Mutating a minibinder against a TIGR02444 family protein

The target is a TIGR02444 family protein from a Pseudomonadota bacterium: MNELPAHPFWGWSLEIYGRPGVEETLLDLQDRLGLDVNLLLFACWTGATGRGRLAGGEWTRLIDGTADWRANVVEPLRAIRRHLKDLGDKPGATALYETIKALELEAEHAAQLAIACMATDIGESDVAAAIQIADASANLEGCIAAAGLSLSDGDRALLISLARGCCGCPQA

The starting binder is: QNFKNFSPEELEELGDYFAENHEELSEDEVIDFFLDLLAFVEEGGADDPEFRKVLRSILERLAENFKDDPNFHQSFQYALELV

A model of the two together, with the target as the first chain:
Amino acid sequence: MNELPAHPFWGWSLEIYGRPGVEETLLDLQDRLGLDVNLLLFACWTGATGRGRLAGGEWTRLIDGTADWRANVVEPLRAIRRHLKDLGDKPGATALYETIKALELEAEHAAQLAIACMATDIGESDVAAAIQIADASANLEGCIAAAGLSLSDGDRALLISLARGCCGCPQA
Amino acid sequence: QNFKNFSPEELEELGDYFAENHEELSEDEVIDFFLDLLAFVEEGGADDPEFRKVLRSILERLAENFKDDPNFHQSFQYALELV
């Protein structure tokens, strides 16, 4: 199996996903609103690295450009993985589960590479943590608006909390 | 989001609290206040001359109060440049 090339966005995403509350919030947004976790992570990464804010047209382009891969590669692999886990002790299910899980992770990685390659390169910079959070929050709202969704006040507070969890602001 | 229904006087009172008590505030409280101020400015809050005057006063005081904290100093100076 060929390994995908390294990219700072992927390594950053793996670390961020393990932080308290981040996975839960991302999955809530995915499950309730149908949002792509990789695009949400990219919204945060762009702010966290000082790359600023993407315009709404850019979010539309990223959403459209990744929709087929998400729907027809990532999500089917996830469904197969989840079914194999439900099979439990069936002969061979554990080994196949691990293989499908690895393929699903590679498909997520490829989705992130595609996002990073399609996005306009603004370039990173060293900005204060509060500015990172503000930009990440604005990017999250822009992504969700480009997906055609309206946010409640509760959802807006959730996005600020997610942005804080993803940026250089102390979690403790 | 928190300031859309504030009068200039109410914003000034809140800003005075933060400026006068800055040494006793947690980082999270300072970040929250900064994010609310920045959102208000970006949504056009500084277009009103009375709000503009209050915003400049608050941001100048907080930037000075946090002059020894580069992240907060830079953050408040950033917002001040937008006002």

Every structure and binding outcome here comes from computation, not from experiment.

1. Problem: With N to M at position 71 and S to L at position 75, is the binder predicted to hold the target more tightly or more loosely? Solution: Much more loosely, with no reliable placement on the target. The binder's N71 originally rests against target A128, while S75 grazes A128, A130 and I131. Larger side chains may crowd this patch. The starting binder remains the working design.

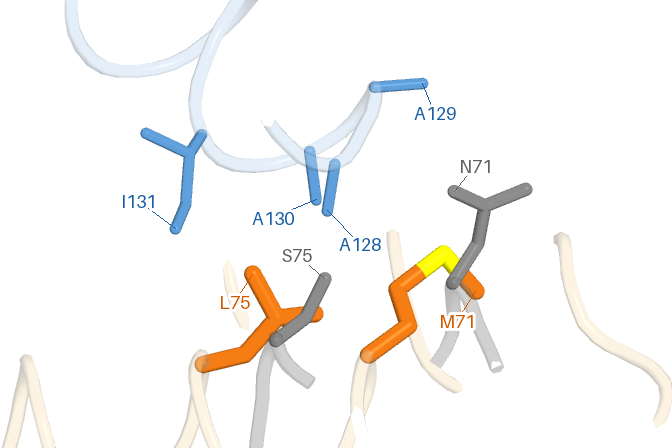
N to M at position 71 and S to L at position 75 near target A128, A130 and I131, with old side chains gray, new ones orange and target residues blue. The close-ups each come from a single predicted structure, whose polar contacts are dashed; the discussion ignores those that don't recur across predictions.

2. Problem: What is the predicted effect on binding of D to E at position 32, F to L at position 34 and L to P at position 35? Solution: Strongly negative, so the variant is dropped. Its binding geometry is uncertain. Originally, D32 forms a salt bridge with target R164, F34 meets target A130, and L35 lies against target I133 and A134. Proline may disrupt the binder's second helix, which carries all three.

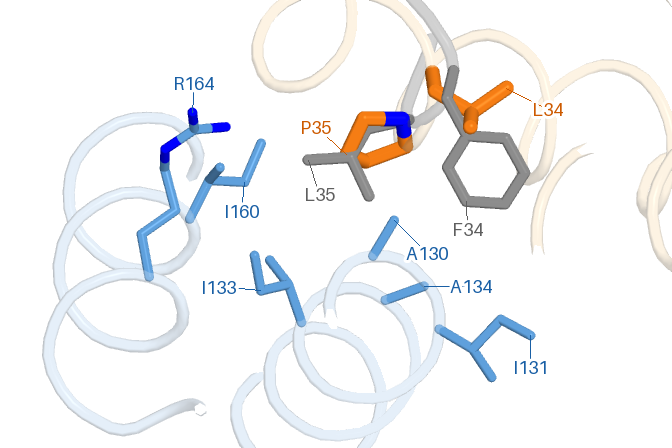
F to L at position 34 and L to P at position 35, overlaid on the earlier pose near target A130, I133 and A134.

3. Problem: What are E to Y at position 27, I to W at position 31 and S to V at position 75 likely to do to binding? Solution: The prediction is that they greatly diminish it, leaving no dependable pose, and none is kept. The binder's E27 has no steady partner, but I31 nestles against target R164 and C169, where tryptophan may be too bulky.

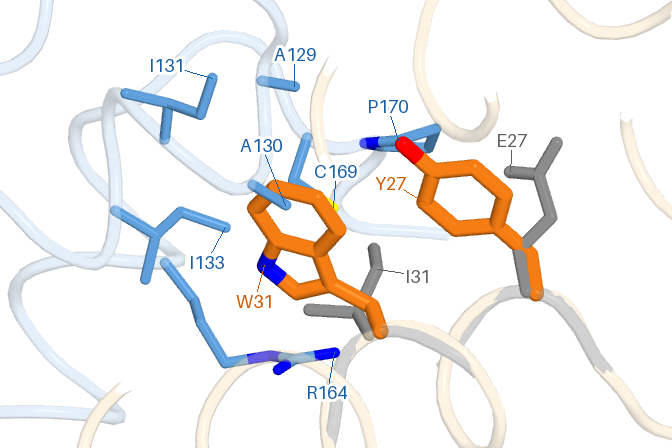
E to Y at position 27 and I to W at position 31, overlaid on the earlier pose near target R164 and C169.

4. Problem: Is the variant with A to Q at position 39, E to D at position 42 and N to D at position 71 expected to bind worse? Solution: No, better, and it becomes the working design. Q39 now brushes target R156 and I160, D42 retains the salt bridge to target R53, and D71 still meets target A128. The binder's I31 loosens its contact with R164, but its Y78 gains hydrogen bonds to target R53 and D135. These bonds may explain the gain, though no single mutation can be credited.

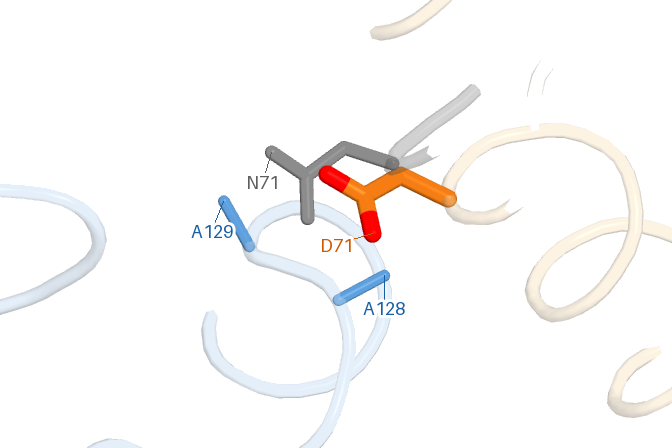
N to D at position 71, beside target A128 and A129.

5. Problem: Are K to Y at position 4, F to V at position 34 and L to V at position 35 likely to harm binding? Solution: Yes, severe harm is predicted, so they are discarded. Position 4 loses a faint contact with target D153. V34 reaches target A130 but no longer I131, and V35 trades target A134 for A130. Although the binder's L38 settles against A134, the short valines probably cover this nonpolar surface less well.

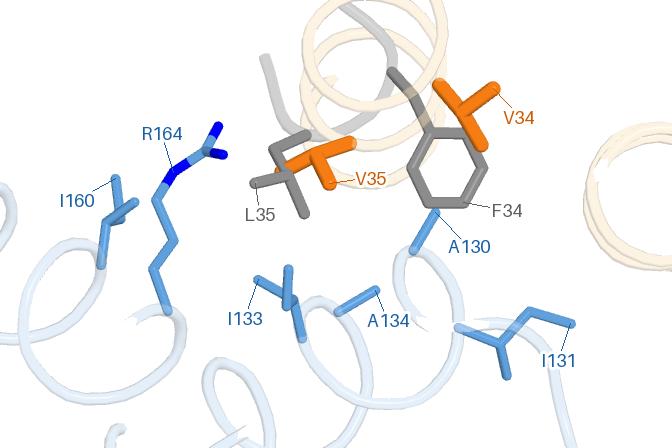
F to V at position 34 and L to V at position 35, near target A130, I131, I133 and A134.

6. Problem: Do L to I at position 38 and Y to D at position 78 tighten or loosen predicted binding? Solution: They loosen it sharply, with no trustworthy pose, and are rejected. The binder's L38 only skims the target, whereas Y78 leans on target I131 and hydrogen-bonds to R53 and D135. Aspartate lacks the ring and reach, and may repel D135.

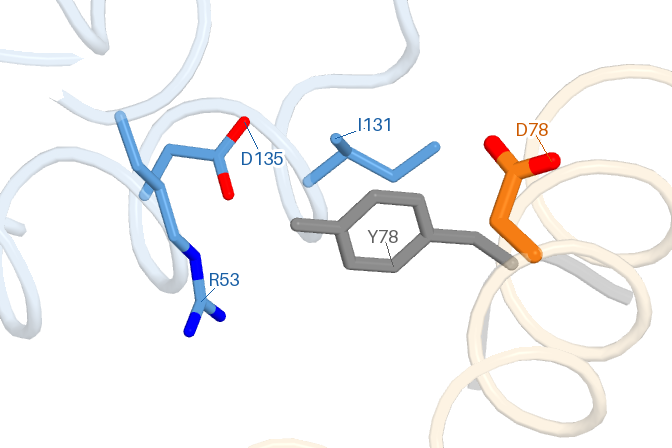
Y to D at position 78, overlaid on the earlier pose near target R53, I131 and D135.

7. Problem: What is the computed effect of D to E at position 32, D to N at position 42 and E to A at position 43? Solution: Strongly negative; the pose is unresolved and the working design stands. The binder's D32 and D42 pair with target R164 and R53, and E43 lies near target R156. Removing two negative charges plausibly weakens attraction to these arginines.

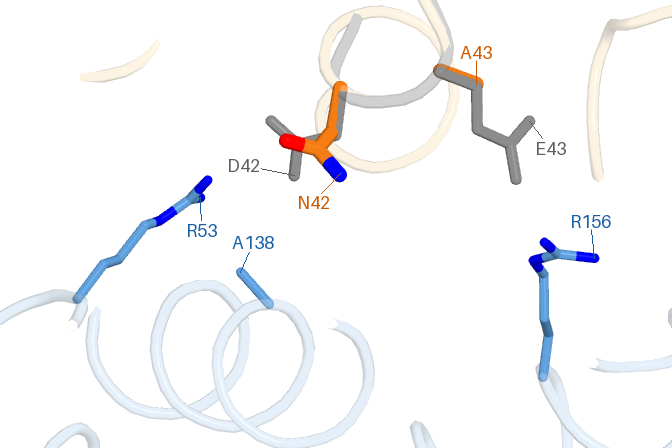
D to N at position 42 and E to A at position 43, overlaid on the earlier pose near target R53 and R156.

8. Problem: What are I to V at position 31, L to K at position 35 and Y to A at position 78 expected to do to binding? Solution: Diminish it greatly, without a credible pose, so none carries forward. The binder's I31 makes only light contact. Likelier causes are lysine's charge against nonpolar target I133 and A134, and the loss of Y78's ring and hydrogen bonds.

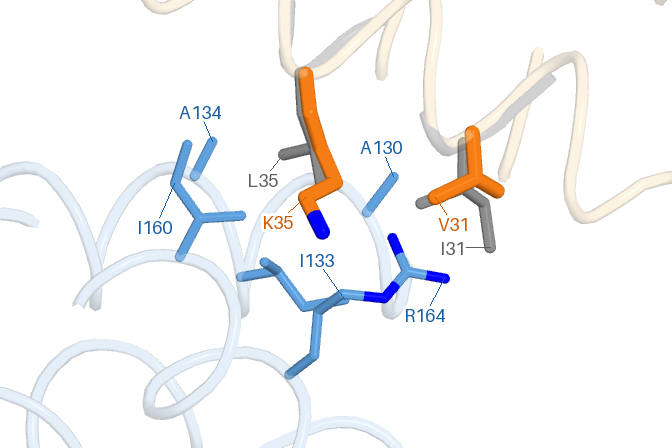
I to V at position 31 and L to K at position 35, overlaid on the earlier pose near target A130, I133 and A134.

9. Problem: Will E to Q at position 12 and L to R at position 82 make predicted binding worse? Solution: No, much better, and both join the working design. Position 12 has no steady target contact before or after. L82 grazes target R53, while R82 brings a like charge close to it, and the binder's Y78 loses its hydrogen bond to R53. These contacts do not explain the improvement.

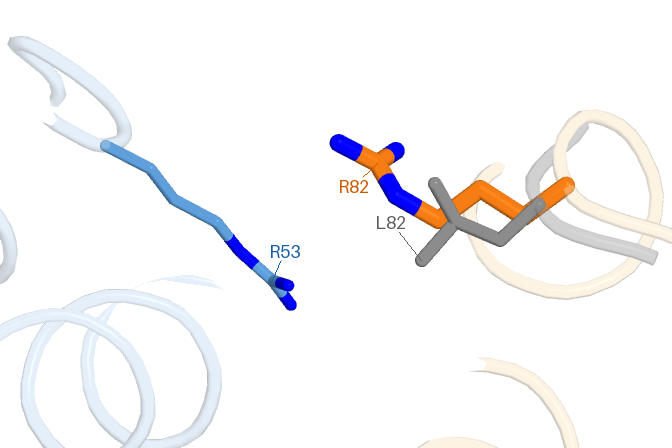
L to R at position 82, beside target R53.

10. Problem: Are F to T at position 34 and D to W at position 42 likely to be harmful? Solution: Yes, the model finds them very harmful and cannot place the binder reliably, so neither stays. Threonine probably cannot match F34's coverage of target A130 and I131, and tryptophan cannot form D42's salt bridge with target R53.

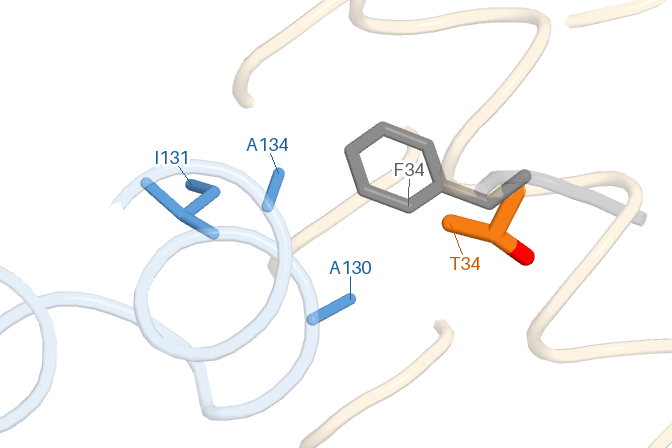
F to T at position 34, near target A130, I131 and A134.

11. Problem: With F to N at position 34, Q to I at position 74 and S to T at position 75, is modelled binding tighter or looser? Solution: Far looser, with a doubtful pose, and the variant is set aside. Polar asparagine seems a poor substitute for the F34 ring. The binder's Q74 touches target I131 and hydrogen-bonds to the backbone of A128, a bond isoleucine's side chain cannot make.

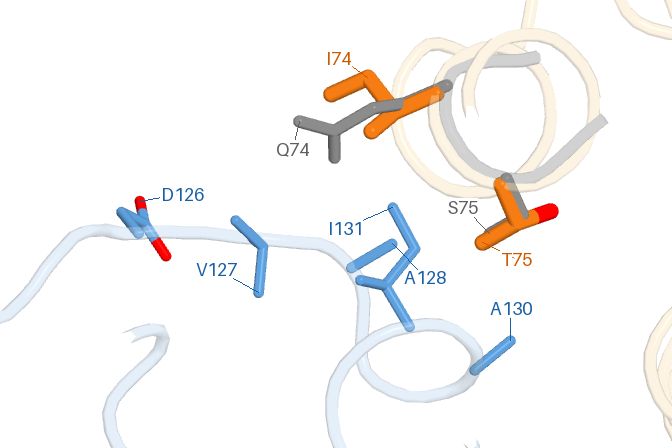
Q to I at position 74 and S to T at position 75, overlaid on the earlier pose near target A128, A130 and I131.

12. Problem: What is the predicted effect of L to M at position 35 and Y to E at position 78? Solution: Strongly negative; no convincing complex emerges, and both are dropped. Methionine preserves L35's nonpolar character beside target I133 and A134. Glutamate seems more disruptive, removing Y78's ring from target I131 and introducing a like charge near target D135.

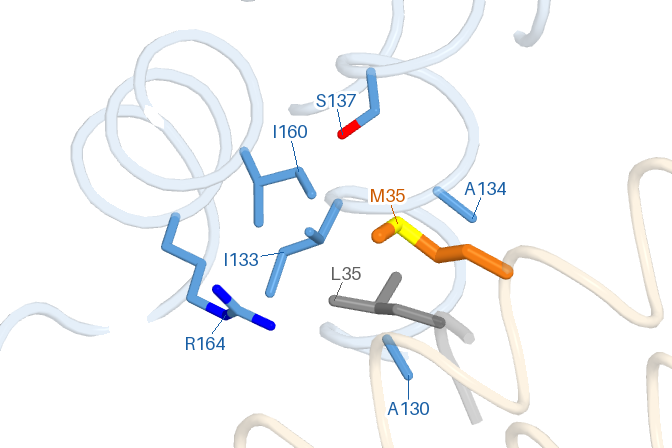
L to M at position 35, near target A130, I133 and A134.

13. Problem: What are F to L at position 34 and D to E at position 42 likely to do? Solution: Greatly diminish predicted binding, so the working design is unchanged. E42 keeps the salt bridge to target R53, and the binder's Y78 regains its hydrogen bond there. L34, however, loses target I131 and only brushes A130, suggesting that even a sizeable nonpolar side chain struggles to replace the ring.

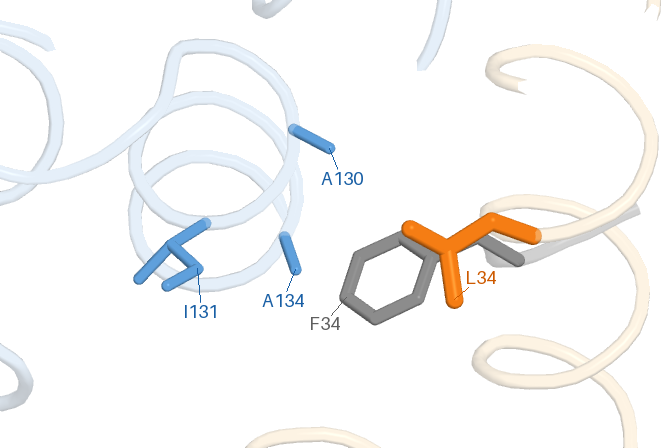
F to L at position 34, near target A130, I131 and A134.

14. Problem: Is the variant with F to Y at position 66 and S to T at position 75 expected to bind worse? Solution: No, about equally, and it is not adopted. Position 66 stays out of steady contact, while T75 sits more firmly against target A130 than serine does. The binder's F34 gains target A134 and its Y78 bonds to target R53, without clear benefit. Threonine appears tolerated, so it probably does not account for variant 11's result.

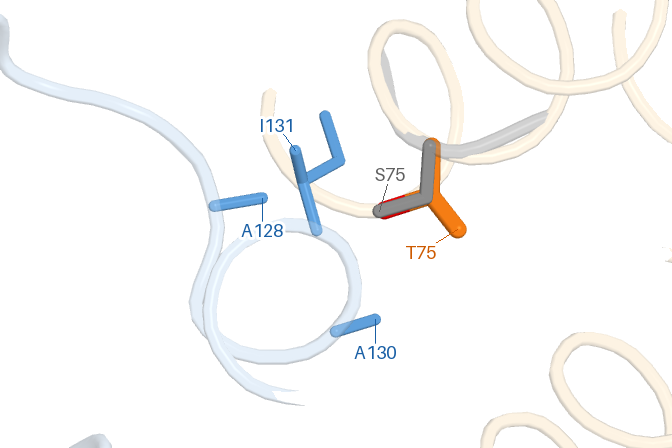
S to T at position 75, near target A128, A130 and I131.

15. Problem: Are D to Q at position 71 and S to D at position 75 likely to harm binding? Solution: Yes, the computed loss is large and the pose uncertain, so both are rejected. Glutamine may fit less well than D71 against target A128, and D75 would put a charge beside nonpolar target A130 and I131.

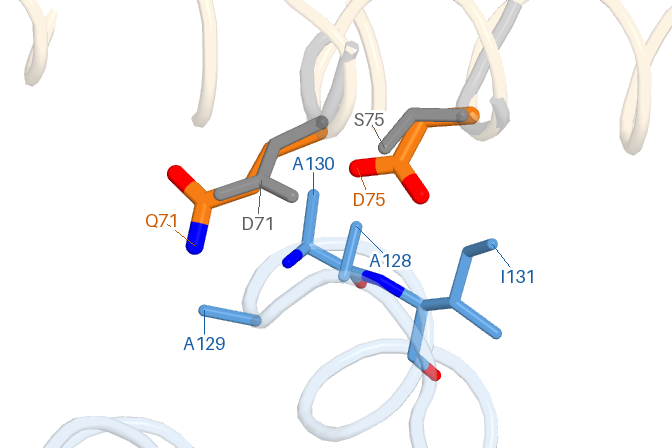
D to Q at position 71 and S to D at position 75, overlaid on the earlier pose near target A128, A130 and I131.

16. Problem: Do V to I at position 30 and L to V at position 38 make predicted binding tighter or looser? Solution: Tighter, and both are kept. Position 30 has no steady target contact, and V38 skims target R53 and A134 as leucine does. Elsewhere, the binder's F34 gains target A134, Q74 gains target V127, and Y78 recovers its hydrogen bond to R53. The mutations may act indirectly, letting the helices settle against the target.

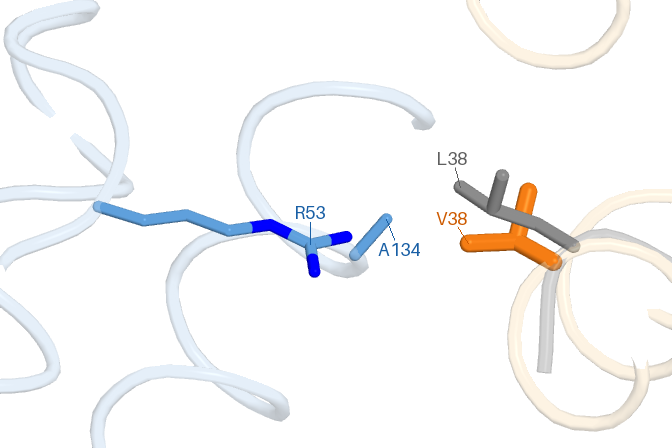
L to V at position 38, near target R53 and A134.

Variant 16 is the best design overall, with a confidently modelled interface and far better predicted binding than the start. It carries the mutations of variants 4, 9 and 16: QNFKNFSPEELQELGDYFAENHEELSEDEIIDFFLDLVQFVDEGGADDPEFRKVLRSILERLAENFKDDPDFHQSFQYALERV

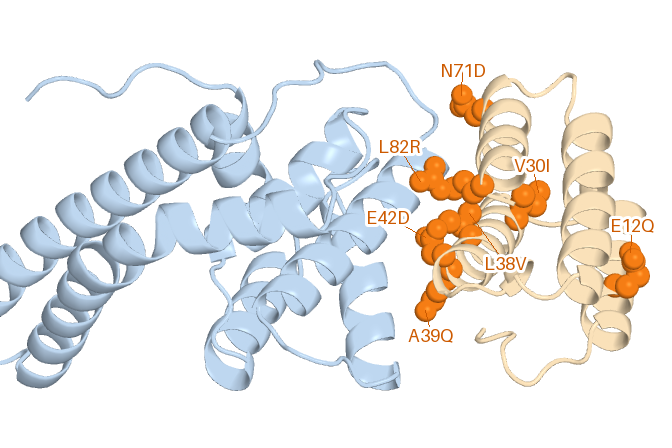
The final complex, with the target pale blue, the binder pale orange and side chains that differ from the start as orange spheres.

The predictions favor a binder whose second and fourth helices cover the target's nonpolar A130, I131, I133 and A134, using I31, an aromatic F34 and L35. They favor tyrosine at position 78, whose ring meets I131 while it hydrogen-bonds to target R53 and D135, and glutamine at 74 to bond with the target's A128 backbone. Compact side chains suit binder positions 71 and 75. Acidic binder residues D32, D42 and E43 pair with target R164, R53 and R156, respectively. R82 also rests against R53 despite the like charge, though its own contribution is unclear.

The predictions discourage shrinking F34 or Y78, putting proline or a charge at 35, adding bulk at 31, placing leucine or aspartate at 75, and neutralizing D42. Because every variant combines mutations, these preferences for individual positions remain inferences.